Reading a minibinder's interface with a Pseudomonas DUF1987 protein

The target is a DUF1987 domain-containing protein from an unclassified Pseudomonas.

Target sequence: MENFYIEATATSPEVDFRFDQNLLAMKGESYPENAAAFYAPIVQQLREYLGSREDAQITANIALAYFNSSSTKMLFSIFDALDQAAQMGNRVEVNWYHDEEDETIFEFGEELKADFTAIIFNDHAIAS

Starting binder sequence: MSEKDKERLRSLMKGLLKDFLEYIEEEDPELAEIIEDEVNKLLEDLNPESVIKYYEKYKDIIRDKRFKRQLERDVEKIKKILKRQ

Every structure and outcome here is a computed prediction, and none comes from an experiment.

The first design changes the binder from E to H at position 7, R to H at position 8 and K to R at position 14. In its first helix, E7 grazes target A10 and T11, R8 lies against A10 and hydrogen-bonds to Y31, and K14 forms a salt bridge with E33. What happens to predicted binding? It is greatly impaired. The binder can no longer be placed reliably, so contacts cannot show which substitution is responsible. The starting design remains the current lead.

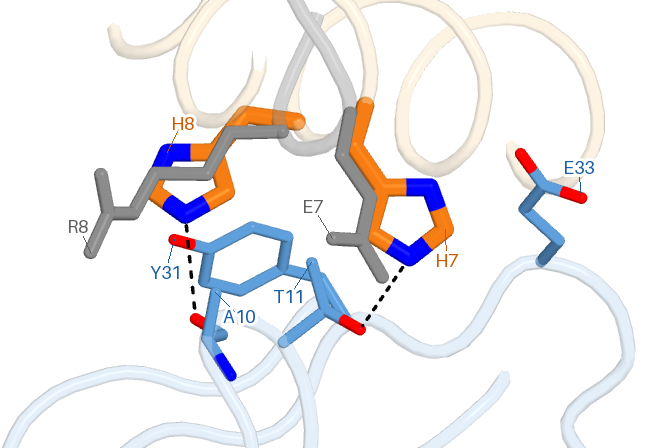
R to H at position 8 and E to H at position 7 near target A10, T11, Y31 and E33, with old side chains gray, new ones orange and target residues blue. The close-ups each come from a single predicted structure, whose polar contacts are dashed; the text counts only contacts that most of the models share.

In the fourth helix, take R to K at position 73 and D to E at position 74. R73 touches target Y66 and T104 and pairs with D102, while D74 hydrogen-bonds to Y66 and touches N68. Is this design predicted to bind worse than the current lead? Yes, it is worse. K73 keeps the arginine's contacts, but E74 loses the hydrogen bonds, and several first-helix contacts disappear. The longer acid probably fits poorly here.

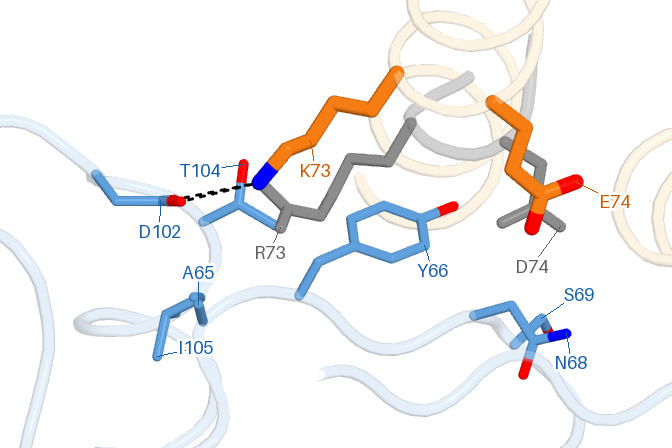
R to K at position 73 and D to E at position 74, near target Y66, N68, D102 and T104.

Now try F to R at position 67 and K to M at position 77. F67 touches target S69, and K77 pairs with E29 while lying against Y31 and Y66. Should we expect a downgrade? Yes, a downgrade is predicted. R67 makes no lasting contact, and M77 keeps only Y66. Methionine cannot form a salt bridge, which may explain part of the loss.

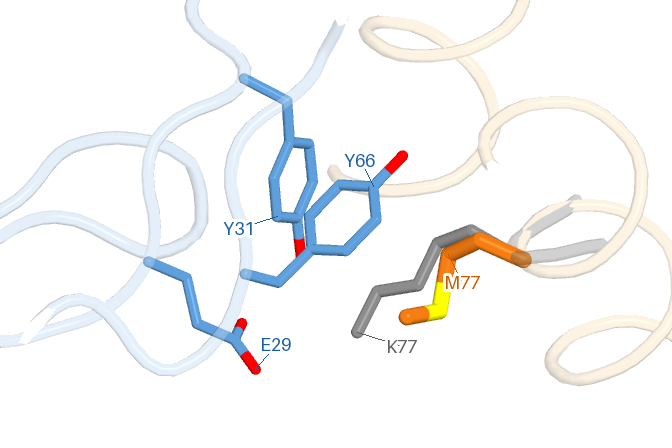
K to M at position 77, near target E29, Y31 and Y66.

Next come R to K at position 66, Q to R at position 70 and K to E at position 77. R66 touches target F76 and pairs with E111, Q70 touches S69, and K77 spans E29, Y31 and Y66. Does this hurt or help modelled binding? It hurts. K66 and R70 both pair with E111, but E77 retains only Y66. An acid near target E29 may cost more than the added salt bridge repays.

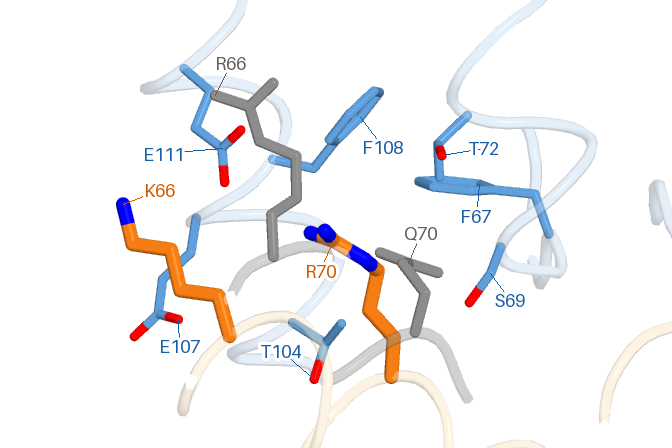
Q to R at position 70 and R to K at position 66, near target S69, T72 and E111.

Consider R to Q at position 8, S to A at position 11 and K to E at position 80. R8 contacts target A10 and Y31, S11 touches T11, and K80 has no regular partner. Would one anticipate weaker binding? No, better binding is predicted, and this design becomes the current lead. Q8 keeps the hydrogen bond to Y31 and adds one to the A10 backbone, while A11 touches both T11 and E33. E80 stays clear of the target. A closer fit of the first helix is plausible, though no single substitution can be credited.

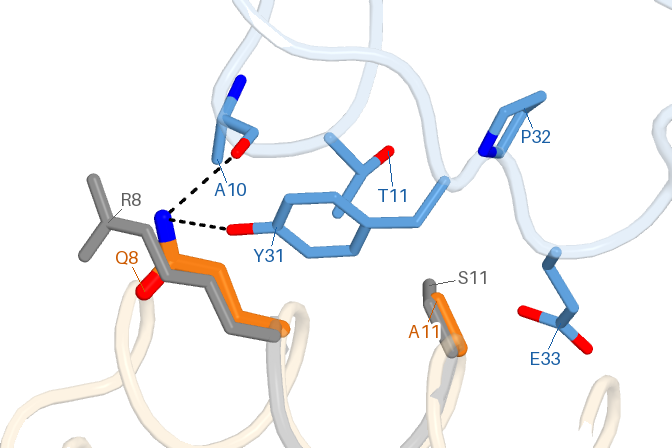
R to Q at position 8 and S to A at position 11, near target A10, T11, Y31 and E33.

Suppose we make A to V at position 11 and K to R at position 77. A11 rests against target T11 and E33, and K77 against E29, Y31 and Y66. Where does this design stand in predicted binding? Far behind the current lead. V11 adds contact with Y31, while R77 keeps the E29 salt bridge but loses Y31. Branched valine may crowd a tight spot, and positive charge alone may not suffice at 77.

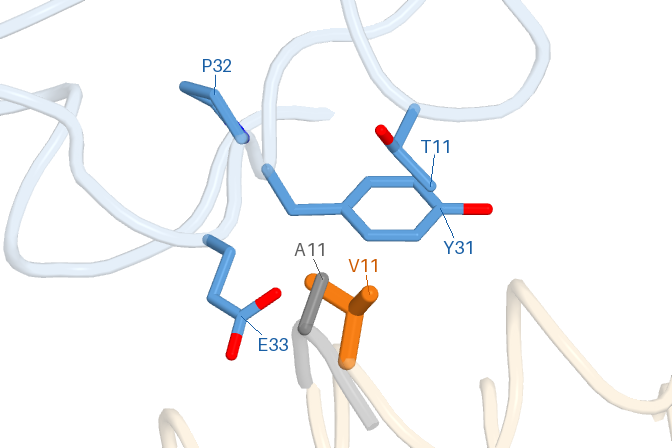
A to V at position 11, near target T11, Y31, P32 and E33.

Take Q to N at position 8, R to E at position 10 and E to D at position 22. Q8 hydrogen-bonds to target A10 and Y31, R10 pairs with E33, and E22 pairs with K73. What is the predicted effect on binding? A large impairment. N8 still touches Y31 but loses its hydrogen bonds, and E10 and D22 lose their partners. The shortened side chains probably cannot reach, and E10 brings a like charge toward E33.

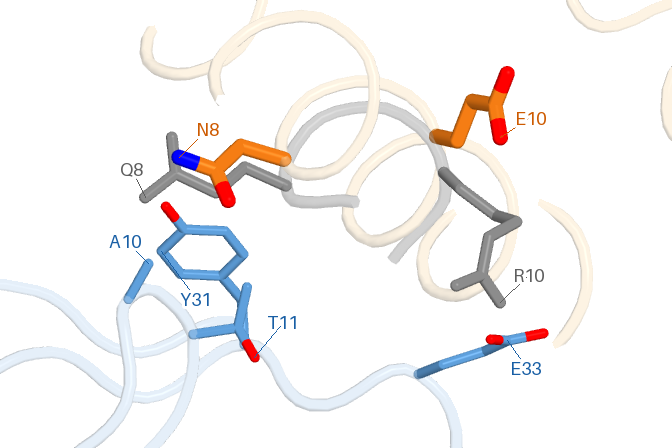
Q to N at position 8 and R to E at position 10, near target A10, Y31 and E33.

E to N at position 49 alters a third-helix residue with no lasting target contact. Is predicted binding worse? No, it is about equivalent, and the current lead stays. N49 also sits away from the target, so its charge presumably matters little.

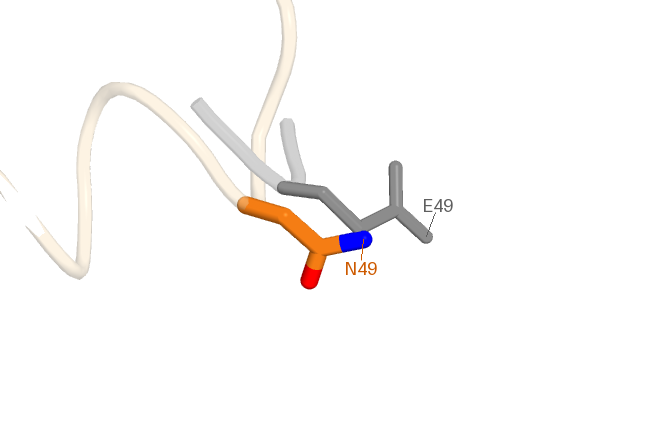
E to N at position 49, with no target residue close enough to draw.

Now combine D to I at position 5 with R to M at position 66. D5 has no regular partner, while R66 forms a salt bridge with target E111. Should this count as a downgrade? No, it is a large predicted upgrade and becomes the current lead. M66 lies against target F108, and I5 stays off the interface. Elsewhere, binder Q70 gains contact with T72, and D74 hydrogen-bonds to the S69 backbone. A nonpolar side chain may seat the fourth helix better, although I5 could also contribute indirectly.

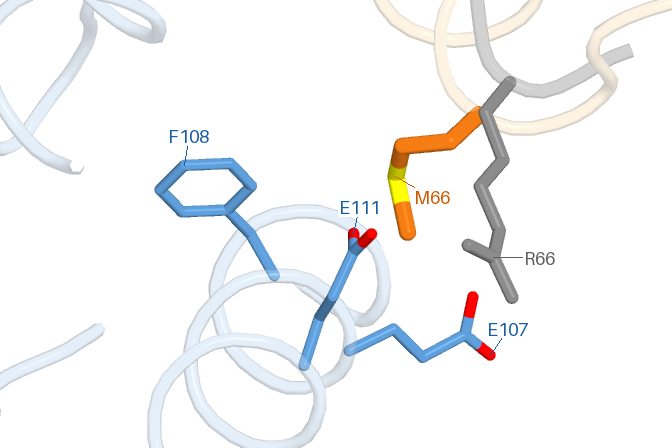
R to M at position 66, near target E107, F108 and E111.

K to T at position 77 replaces the lysine that meets target E29, Y31 and Y66. Does it hurt or help predicted binding? It hurts greatly. T77 only skims Y66, and binder Q70 loses its hold on target F67 and N68. This lone substitution shows that the lysine matters, probably because its long chain covers the tyrosines while its charged tip reaches E29.

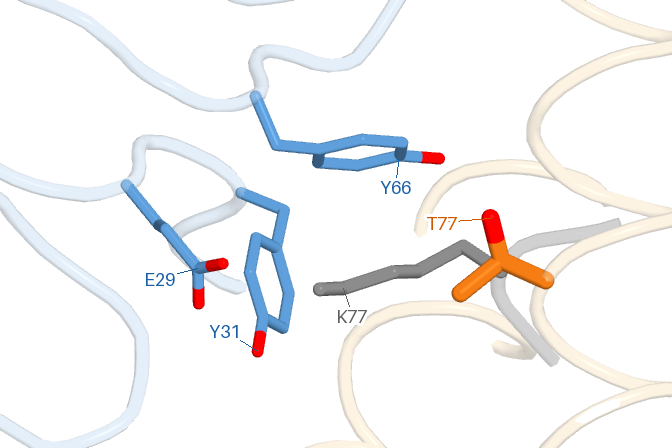
K to T at position 77, near target E29, Y31 and Y66.

The next design has I to E at position 34, M to R at position 66 and D to E at position 74. I34 lies away from the target, M66 touches F108, and D74 hydrogen-bonds to Y66 and S69. Would one expect weaker binding? Yes, much weaker binding is predicted. R66 regains the E111 salt bridge but leaves F108, and E74 keeps a bond to the S69 backbone but loses Y66. E34 makes no contact, though it could unsettle the binder's fold. The blame cannot be divided, but glutamate at 74 again accompanies a loss.

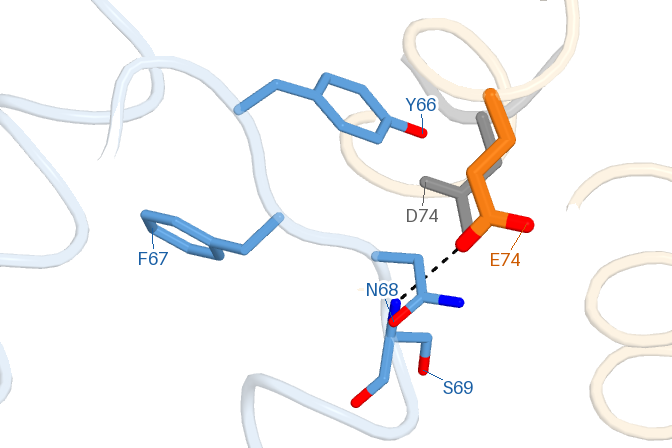
D to E at position 74, near target Y66, F67, N68 and S69.

Try L to K at position 12 with L to M at position 71. L12 nestles against target Y31 and Y66, while L71 only brushes S69. Where does the design stand against the current lead? Far behind in predicted binding, with no dependable bound arrangement. Forcing a charge into leucine's place against the aromatic rings is a likely cause, though M71 may share it.

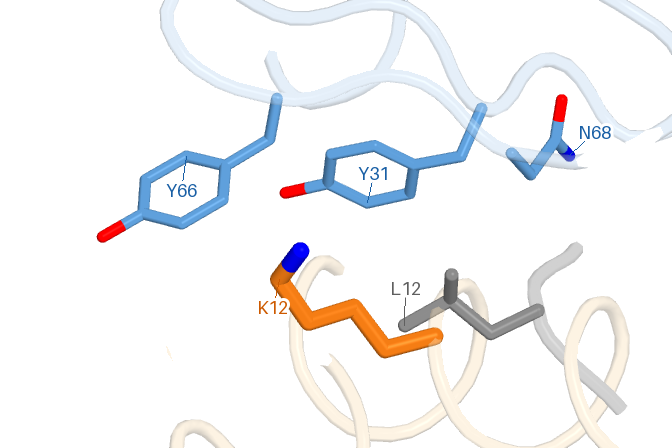
L to K at position 12, near target Y31, Y66 and N68.

N to D at position 47 changes a binder loop residue that does not engage the target. What does it do to predicted binding? Essentially nothing, and the current lead stays. D47 also makes no contact, so the added charge is probably too distant to matter.

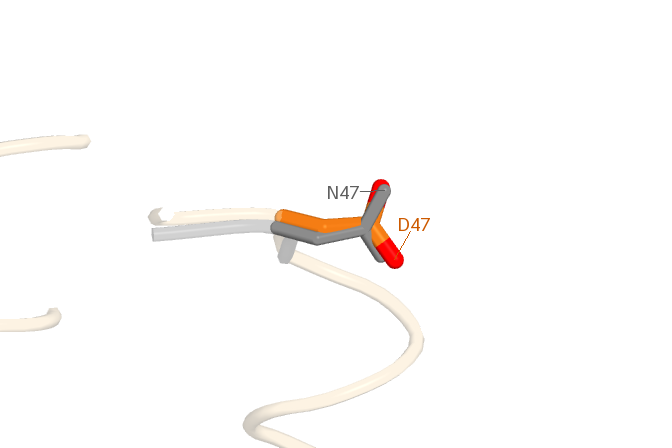
N to D at position 47, with no target residue in range.

Consider M to L at position 66 and R to K at position 73. M66 touches target F108, and R73 meets Y66, T104 and D102. Is this design predicted to bind worse? No, it is about equivalent and is not carried forward. K73 preserves the arginine's contacts, while L66 merely grazes E107 and E111. The F108 contact thus seems dispensable, and being uncharged may matter more at 66. Tolerance of K73 also points to E74 as the earlier problem when those substitutions were paired.

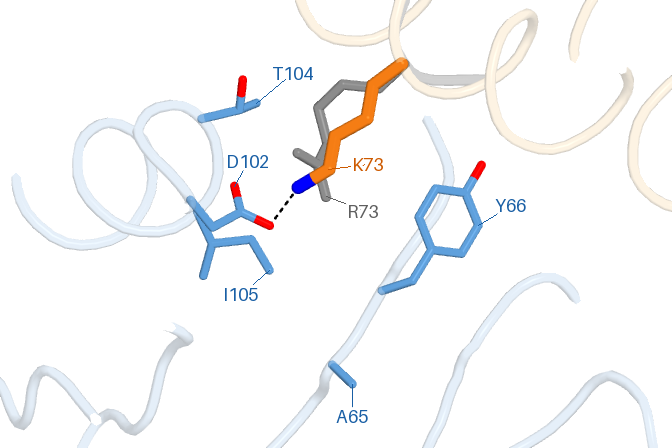
R to K at position 73, near target Y66, D102 and T104.

Now make E to R at position 7, R to E at position 10 and A to N at position 11. E7 touches target T11, R10 pairs with E33, and A11 fits against T11, Y31 and E33. Should we expect a downgrade? Yes, a large one is predicted. N11 gains hydrogen bonds to T11 and the Y31 backbone, but R7 nearly leaves T11 and E10 loses E33. Charge reversal at 10, crowding at 11 or both may outweigh the new bonds.

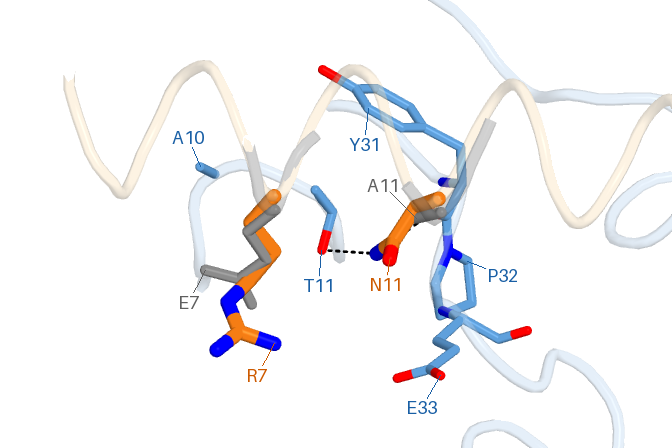
A to N at position 11 and E to R at position 7, near target T11, Y31, P32 and E33.

R to S at position 73 replaces the side chain that touches target Y66 and T104 and pairs with D102. Does it hurt or help modelled binding? It helps, and this design becomes the current lead. S73 gives up the salt bridge and only skirts Y66 and T104, so contacts do not explain the gain. Perhaps immobilizing a long, charged side chain here costs more than it returns.

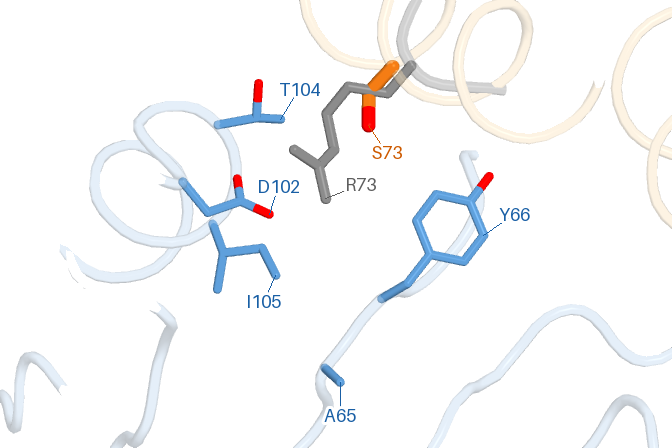
R to S at position 73, near target Y66, D102 and T104.

I to V at position 52 trims a third-helix residue with no regular target partner. Would one anticipate weaker binding? Yes, weaker binding is predicted. V52 stays off the interface, and binder M66 loses target F108. That contact seemed dispensable earlier, so looser packing within the binder may be the better explanation.

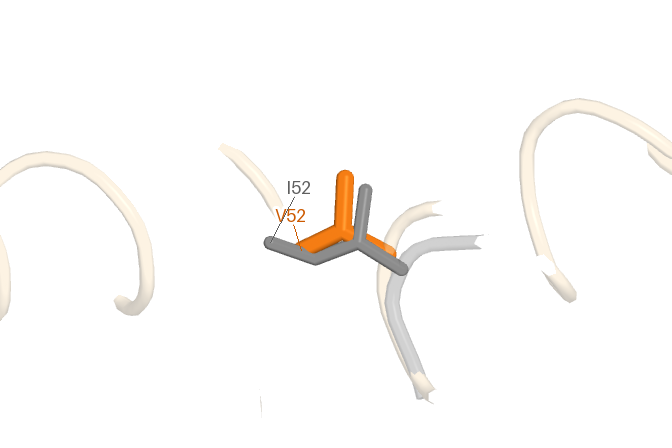
I to V at position 52, with no target residue near enough to show.

Take A to G at position 32 and Q to N at position 85, where neither original residue engages the target. Where does this design stand in predicted binding? About level with the current lead, which stays. Both new residues remain off the interface, which probably explains the indifference.

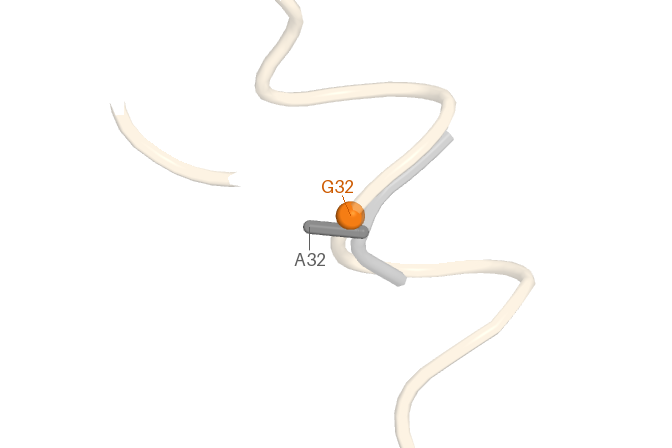
A to G at position 32, with no target residue close enough to draw.

The best design overall carries D to I at position 5, R to Q at position 8, S to A at position 11, R to M at position 66, R to S at position 73 and K to E at position 80. It is predicted to bind far better than the start, with a confidently modelled interface.

Final binder sequence: MSEKIKEQLRALMKGLLKDFLEYIEEEDPELAEIIEDEVNKLLEDLNPESVIKYYEKYKDIIRDKMFKRQLESDVEKIKEILKRQ

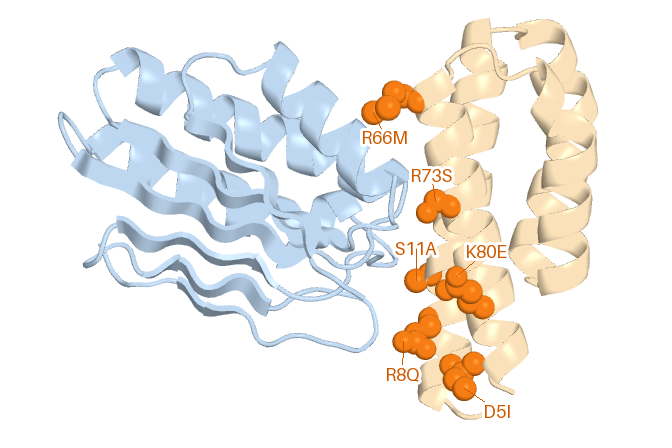
The final complex, with the target pale blue, the binder pale orange and side chains that differ from the start shown as orange spheres.

The predictions favor a binder whose first and fourth helices meet the target's loops around Y31 and Y66. In the first helix, they favor glutamine at 8 to hydrogen-bond with target A10 and Y31, a small residue at 11, and leucine at 12 against both tyrosines. Binder R10 and K14 complement target E33, while D19 and E22 complement target K73.

In the fourth helix, the predictions favor lysine at 77 across target E29, Y31 and Y66, and aspartate at 74 to hydrogen-bond with Y66 and S69. Binder Q70 bonds to the target F67 backbone. Position 66 appears to suit methionine or leucine, and position 73 does better with serine than with arginine.

The predictions argue against replacing K77 or trimming I52. Less certainly, because these came alongside other substitutions, they disfavor an acid at 10, bulk at 11, a charge at 12 and glutamate at 74. They also caution against prizing every salt bridge, since the best design does without those that R66 and R73 once made.